Substitutions in a minibinder against a DUF427 domain-containing protein

The target is a DUF427 domain-containing protein from Stappiaceae.

Target sequence: MTATALQAFNDAIRNPGNPDHLMVIKDVPRRIRIYHGATLIADSTSALRVLEIGKSFYDPVFYLPEADLKTGLVPVDRSTHCPIKGDASYVAVDGTEIGWVYRTPIPMADRLTAHYAFWPAKVRVVEGE

Starting binder sequence: SKTKKKIIKYVKNILQYPIESFTRFQLLNEIIELLSSSDKKKVKKELKKYLKEFKEEAGGDPEAEQQIEMLEDVIDKIKV

Structure prediction before any mutation:
Amino acid sequence: MTATALQAFNDAIRNPGNPDHLMVIKDVPRRIRIYHGATLIADSTSALRVLEIGKSFYDPVFYLPEADLKTGLVPVDRSTHCPIKGDASYVAVDGTEIGWVYRTPIPMADRLTAHYAFWPAKVRVVEGE
Amino acid sequence: SKTKKKIIKYVKNILQYPIESFTRFQLLNEIIELLSSSDKKKVKKELKKYLKEFKEEAGGDPEAEQQIEMLEDVIDKIKV
Repeated sequence: MTATALQAFNDAIRNPGNPDHLMVIKDVPRRIRIYHGATLIADSTSALRVLEIGKSFYDPVFYLPEADLKTGLVPVDRSTHCPIKGDASYVAVDGTEIGWVYRTPIPMADRLTAHYAFWPAKVRVVEGE
Repeated sequence: SKTKKKIIKYVKNILQYPIESFTRFQLLNEIIELLSSSDKKKVKKELKKYLKEFKEEAGGDPEAEQQIEMLEDVIDKIKV
């Protein structure tokens, strides 16, 4: 099954250098809370969800806006580049890297500006009230 | 051969199937384990090429990290 056969990708953002690499960004109509242990990291009713596919199917990812963070996050001295999103910066709590943020995404990914995503192994995600 | 091409196609299709990552890569391990030594060698060579292409696609994208690591583990487990 190719990415073009999946209905979820009909309005996809495509990597211009690799049209088989694509994503969609969807609004999440539910409350999303992120915990690291007992600590509430973020609490949002404005989360985004990224669905992405290329050589592999990417696990879906929630992105939460900076305004909805409930705990201070410490920058990590690490940056990476994604051809379809831009440069990611990484963040920690209590000395543990828990996630990343796109502060200056490329123009077609501008909805992700100042939105945080979190490593599945480092956080617990609660959907709903 | 046609059989070898069909096996490579199935393996690549599984990588894109929209299911949970652990299930996807467990299925790959099980299918590859059943192959002859000759087919394992062919699949390993093709997966190494595919992994290189995936890394180039992803760059340093954190969202791809788990899938890249799992594919590396699948490749490492192929003994010929």

Every structure here is a prediction, and every outcome is inferred from those predictions rather than measured.

The first mutant is D61Y/E63F. The binder's loop residue D61 and helix 4 residue E63 each form a salt bridge with target K85 and lie near the like-charged E52. E63 also hydrogen bonds to target Y63. The pair is expected to hurt, and no reliable complex emerges. Aromatic rings cannot replace the salt bridges, though either substitution could be responsible.

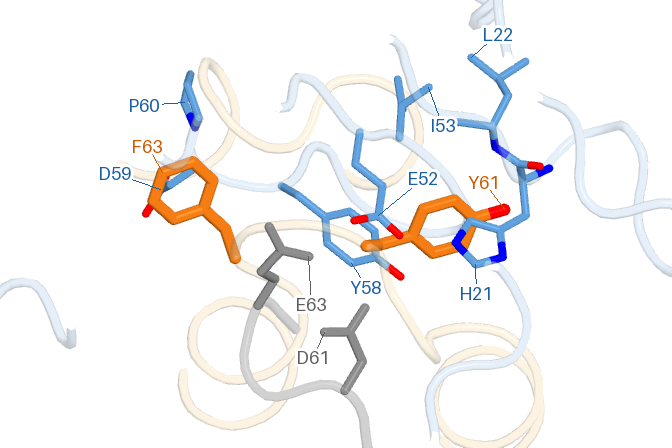
D61Y/E63F overlaid on the parent pose near target E52, Y58 and D59, with old side chains gray, new ones orange and target residues blue. Only one of the repeated predictions is pictured each time, with dashes for its possible hydrogen bonds; a bond that most other predictions lack is treated as absent in the text.

E63D/E65M alters two helix 4 glutamates, one reaching target K85 and Y63, the other resting against target W119. The mutant underperforms in silico, and its placement is uncertain. Aspartate may be too short, but its effect is not separated from methionine's.

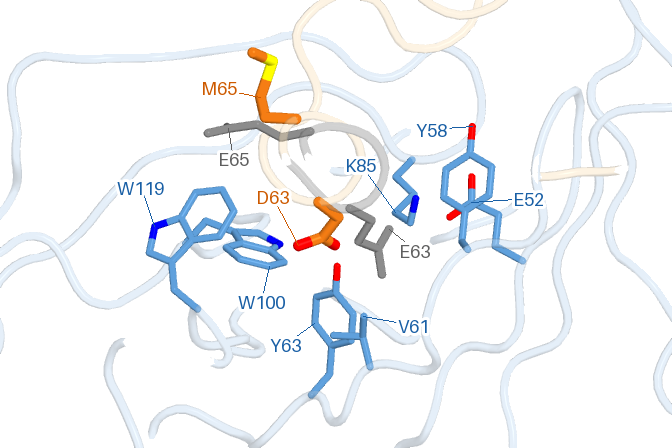
E63D/E65M overlaid on the parent pose near target Y63, K85 and W119.

D61S alone replaces the aspartate that touches target C82 and sits between E52 and K85. It is expected to help, and the mutant becomes the parent sequence. Serine keeps the C82 contact, while binder P62 gains target A88 and binder Q67 bonds to target S56. Relieving repulsion from E52 probably outweighs the lost salt bridge.

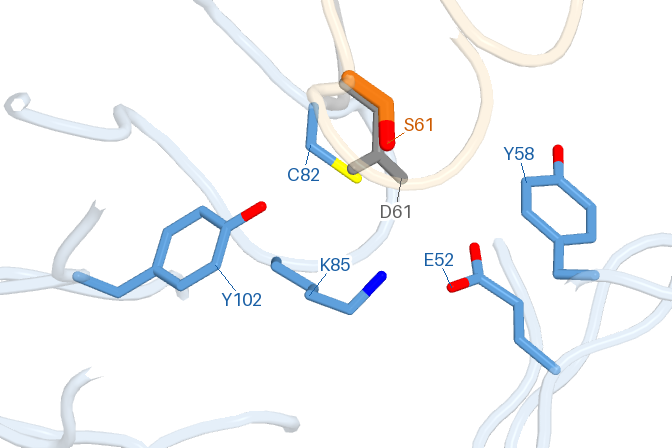
D61S with target E52, C82 and K85.

In Q16L/Y50D, the original helix 1 glutamine and helix 3 tyrosine hydrogen bond to the backbone of target G54 and K55, respectively. This mutant underperforms badly in silico, with no dependable pose. Leucine's side chain cannot hydrogen bond, and aspartate lacks tyrosine's reach, so either could loosen the hold on this loop.

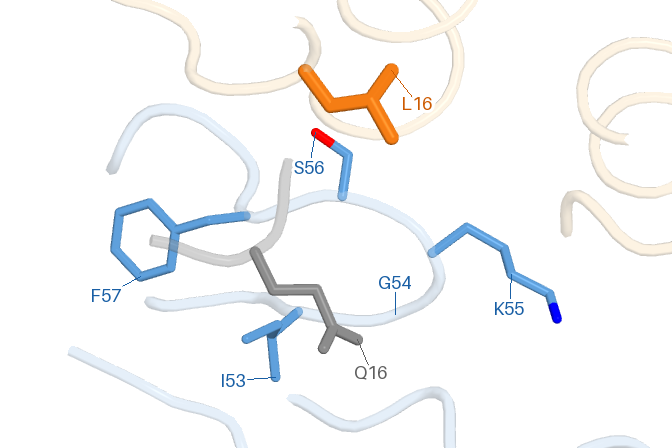
Q16L overlaid on the parent pose beside target G54 and K55.

E63D/E65Q revisits the helix 4 glutamates. E63 now bonds to target Y63 and Y102 as well as K85, and E65 still touches target W119. The combination is expected to hurt greatly, and the binder cannot be placed with confidence. The shortened acid is again a suspect, though not isolated.

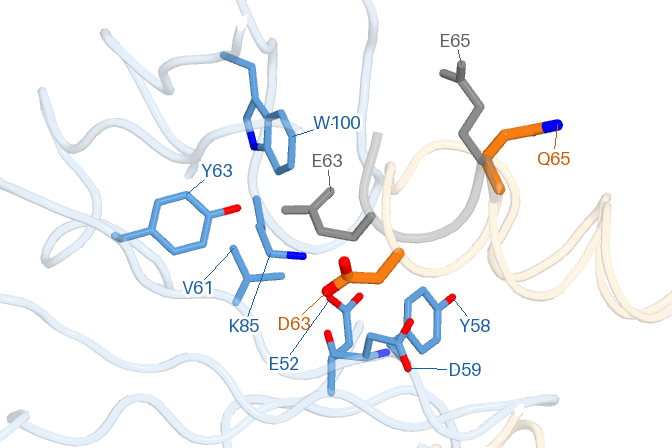
E63D/E65Q overlaid on the parent pose near target Y63, K85 and W100.

E63A removes the carboxylate that engages target K85, Y63 and Y102. The mutant falls far below the parent sequence in silico and has no trustworthy pose. Despite the nearby target E52, this acid appears to give much more than it costs.

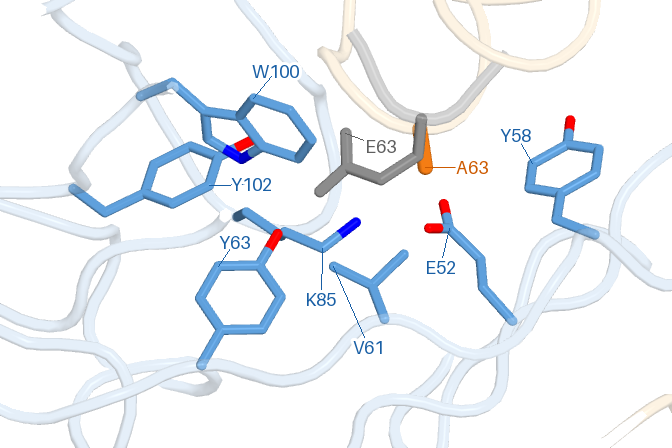
E63A with target Y63, K85, W100 and Y102.

P62Y changes the proline at the start of helix 4, nestled among target A88, Y90, W100 and W119. It is expected to hurt severely, leaving the complex unresolved. Tyrosine is probably too large for this aromatic pocket, and it also gives up proline's backbone rigidity.

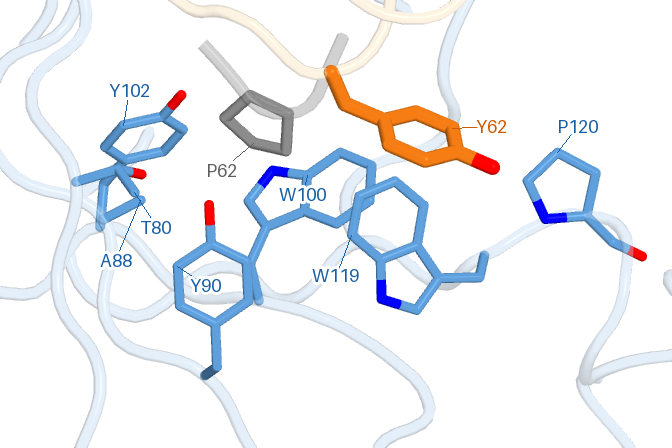
P62Y overlaid on the parent pose among target A88, Y90, W100 and W119.

E63D by itself shortens the side chain reaching target K85, Y63 and Y102 by one methylene. It underperforms by a wide margin in silico, without a reliable pose. Charge alone is evidently insufficient, and the carboxylate probably needs glutamate's length. This substitution could account for both earlier results that included it.

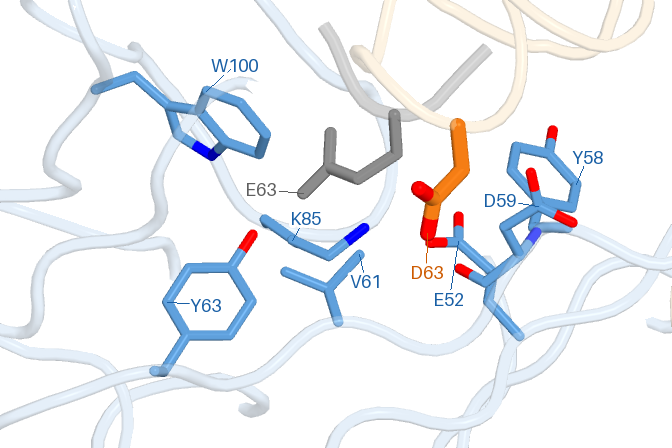
E63D overlaid on the parent pose near target E52, Y63 and K85.

Q67M replaces a helix 4 glutamine that hydrogen bonds to target S56 and the backbone of F57. The mutant performs about the same in silico, and the parent sequence is kept. Methionine lies against target S56 and Y58, while binder L15 and R24 lose contacts with target F57. New packing seems to offset the losses.

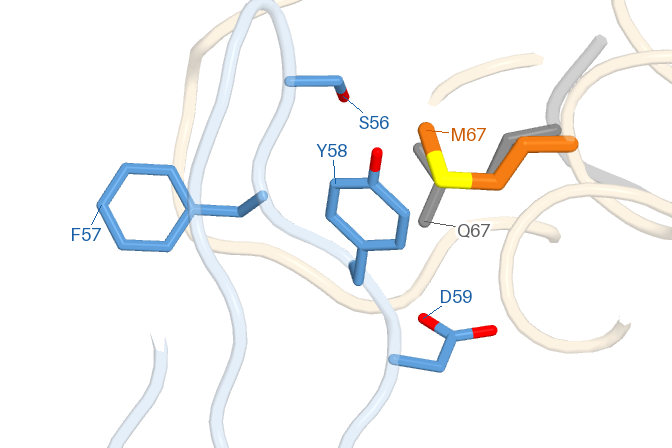
Q67M with target S56, F57 and Y58.

E63K reverses the charge of the residue paired with target K85 and close to target E52. A large loss is expected, and no convincing complex forms in the model. Lysine might complement E52, but it would repel K85 and cannot accept hydrogen bonds from the target's tyrosines.

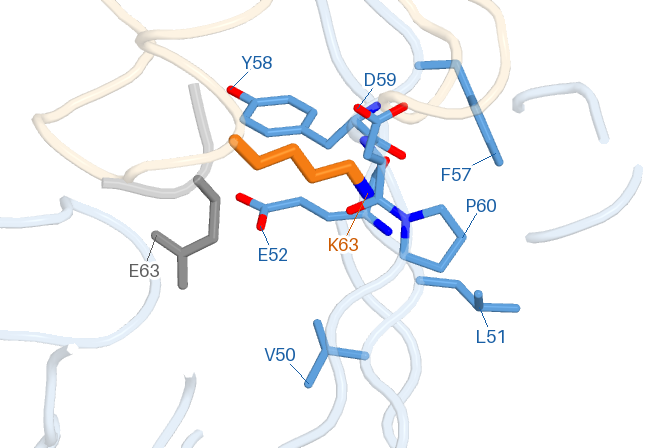
E63K overlaid on the parent pose near target E52, Y58 and D59.

F54H alters the helix 3 phenylalanine lying against target K55, S56 and Y58. The mutant strongly underperforms in silico, and its orientation is uncertain. A smaller, more polar ring probably covers this patch poorly.

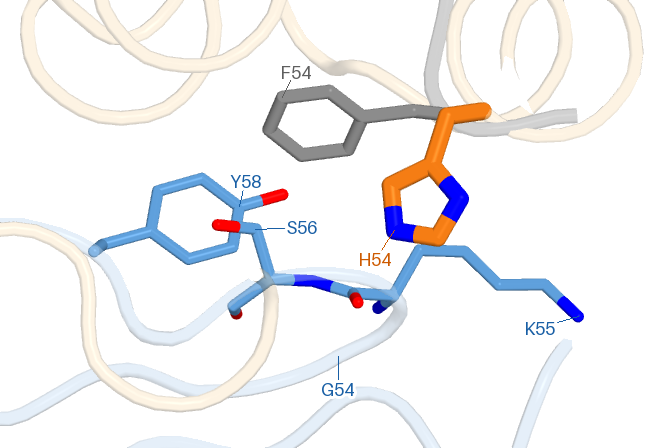
F54H overlaid on the parent pose beside target K55, S56 and Y58.

E63T puts a short, branched alcohol in place of the glutamate linking target K85, Y63 and Y102. This is expected to hurt greatly, and no firm pose results. Threonine can hydrogen bond, but has neither the charge nor the reach that this site appears to need.

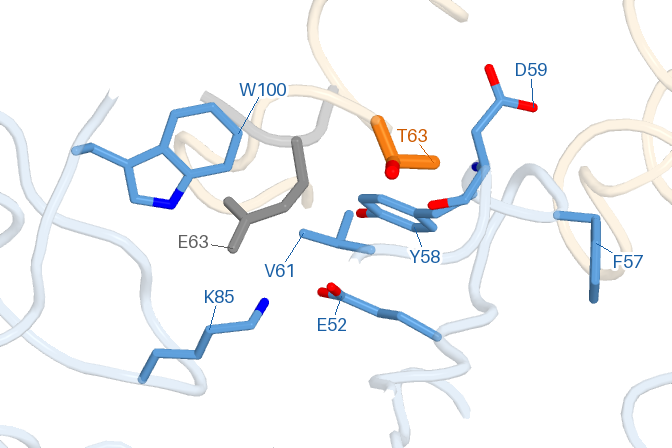
E63T overlaid on the parent pose near target E52, K85 and W100.

Y17L changes a binder loop residue that only grazes target F57. The mutant outperforms the parent sequence in silico and replaces it. Leucine makes equally little contact, although binder R24 gains a hydrogen bond to target S56. The direct contacts do not explain the gain, which may reflect how the loop settles.

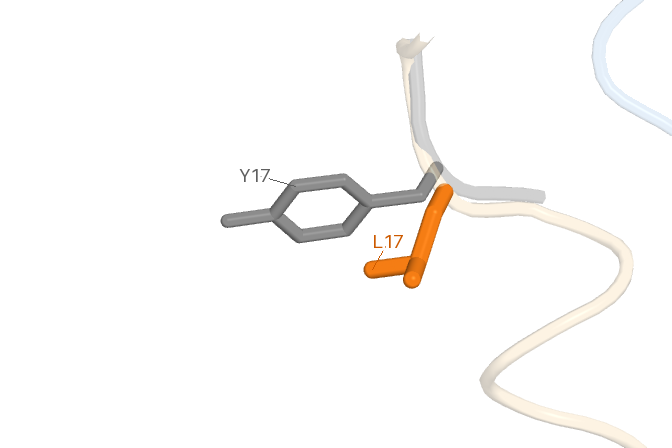
Y17L, with no target residue close enough to be drawn.

T3S/Q16R changes two helix 1 residues. T3 has no lasting contact with the target, whereas Q16 bonds to the backbone of target G54. The pair is expected to help, and both are carried forward. Arginine keeps that bond and adds packing against target I53, while S3 remains uninvolved. Binder E63 gains a hydrogen bond to target W100 and contact with Y58, although binder Q67 loses its bonds. Arginine is the likelier contributor, but neither substitution is tested alone.

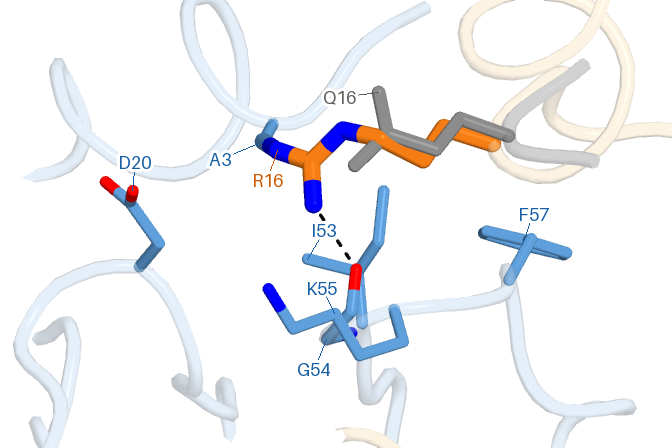
Q16R with target I53, G54 and K55.

E63A is tried in this new parent sequence, where the glutamate engages target K85, Y63, W100 and Y102. It underperforms in silico, though less steeply than before. This time a pose persists, with alanine merely brushing its target neighbors and making none of the polar bonds. The substitutions acquired since may help hold the binder in place.

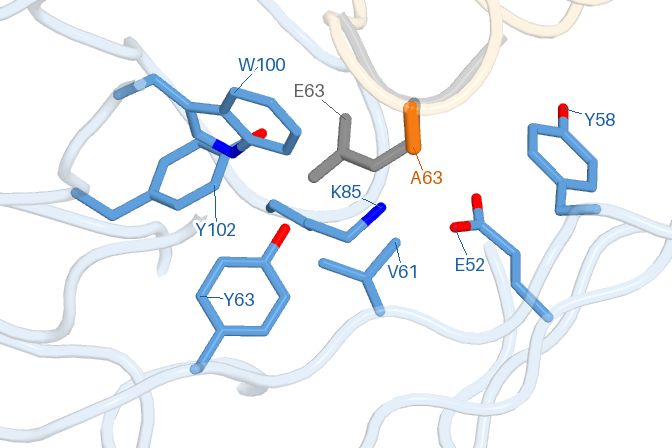
E63A with target Y58, Y63, K85, W100 and Y102.

Q66G removes a helix 4 side chain in only faint contact with target D59. It is expected to hurt. Glycine makes no steady contact, binder E63 loses its bond to target W100, and binder L15 loses its backbone bond to target F57. A new salt bridge from binder E65 to target R78 does not compensate. Glycine's flexibility may unsettle the helix.

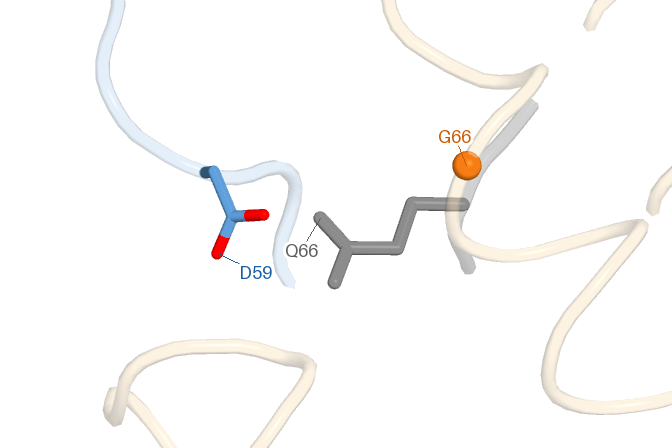
Q66G with target D59.

S61A takes the hydroxyl from the binder loop residue touching target C82. The mutant underperforms in silico. Alanine keeps that contact, and binder E65 and Q67 gain polar bonds, but binder E63 loses its bond to target W100, and both E63 and A64 lose contact with target Y58. Serine often caps the start of a helix, and may thereby position helix 4.

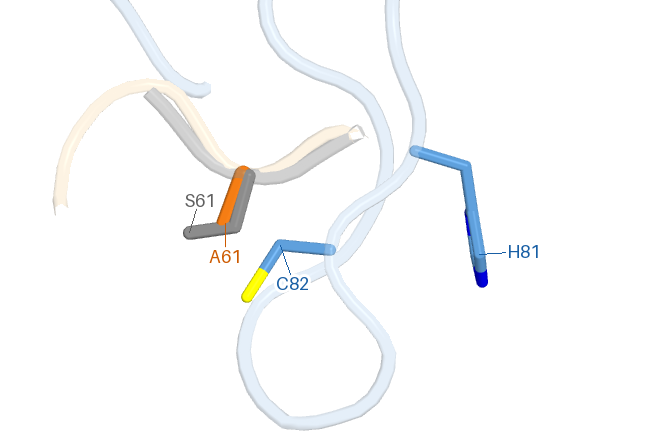
S61A with target H81 and C82.

The best design is T3S/Q16R/Y17L/D61S, which far outperforms the starting binder in silico and has a confidently predicted interface.

Final binder sequence: SKSKKKIIKYVKNILRLPIESFTRFQLLNEIIELLSSSDKKKVKKELKKYLKEFKEEAGGSPEAEQQIEMLEDVIDKIKV

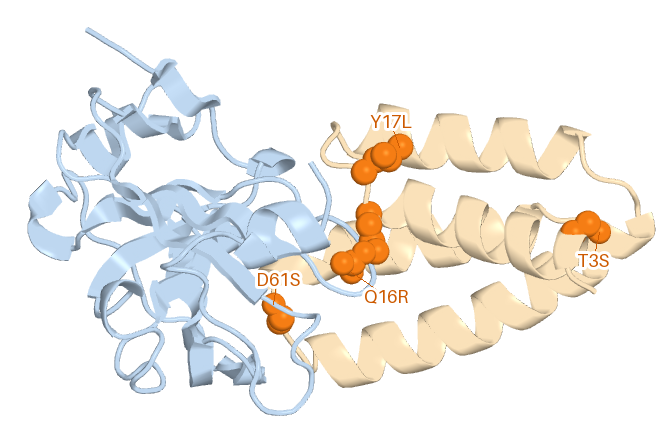
The final complex, with the target pale blue, the binder pale orange and side chains that differ from the start as orange spheres.

The predictions favor a binder that holds two regions of this target. At the first, binder position 63 needs glutamate to reach target K85, Y63, W100 and Y102, and shorter, neutral or positive replacements all fare worse. Beside it, compact P62 suits the pocket of target Y90, W100 and W119 much better than tyrosine. Position 61 favors serine over alanine or a second acid near target E52.

At the target loop from G54 to D59, the predictions favor a hydrophobic ring at binder position 54 and long side chains able to bond to the backbone, as R16 and Y50 do. Binder L15, S21, R24, E53 and E57 also hold this loop, with G60 bonding to target T80 and H81, but these positions are untested. Position 67 accepts glutamine or methionine, and position 17 prefers leucine to tyrosine. Glycine at 66 and histidine at 54 are best avoided, as is any substitution that disturbs the bonds around binder E63.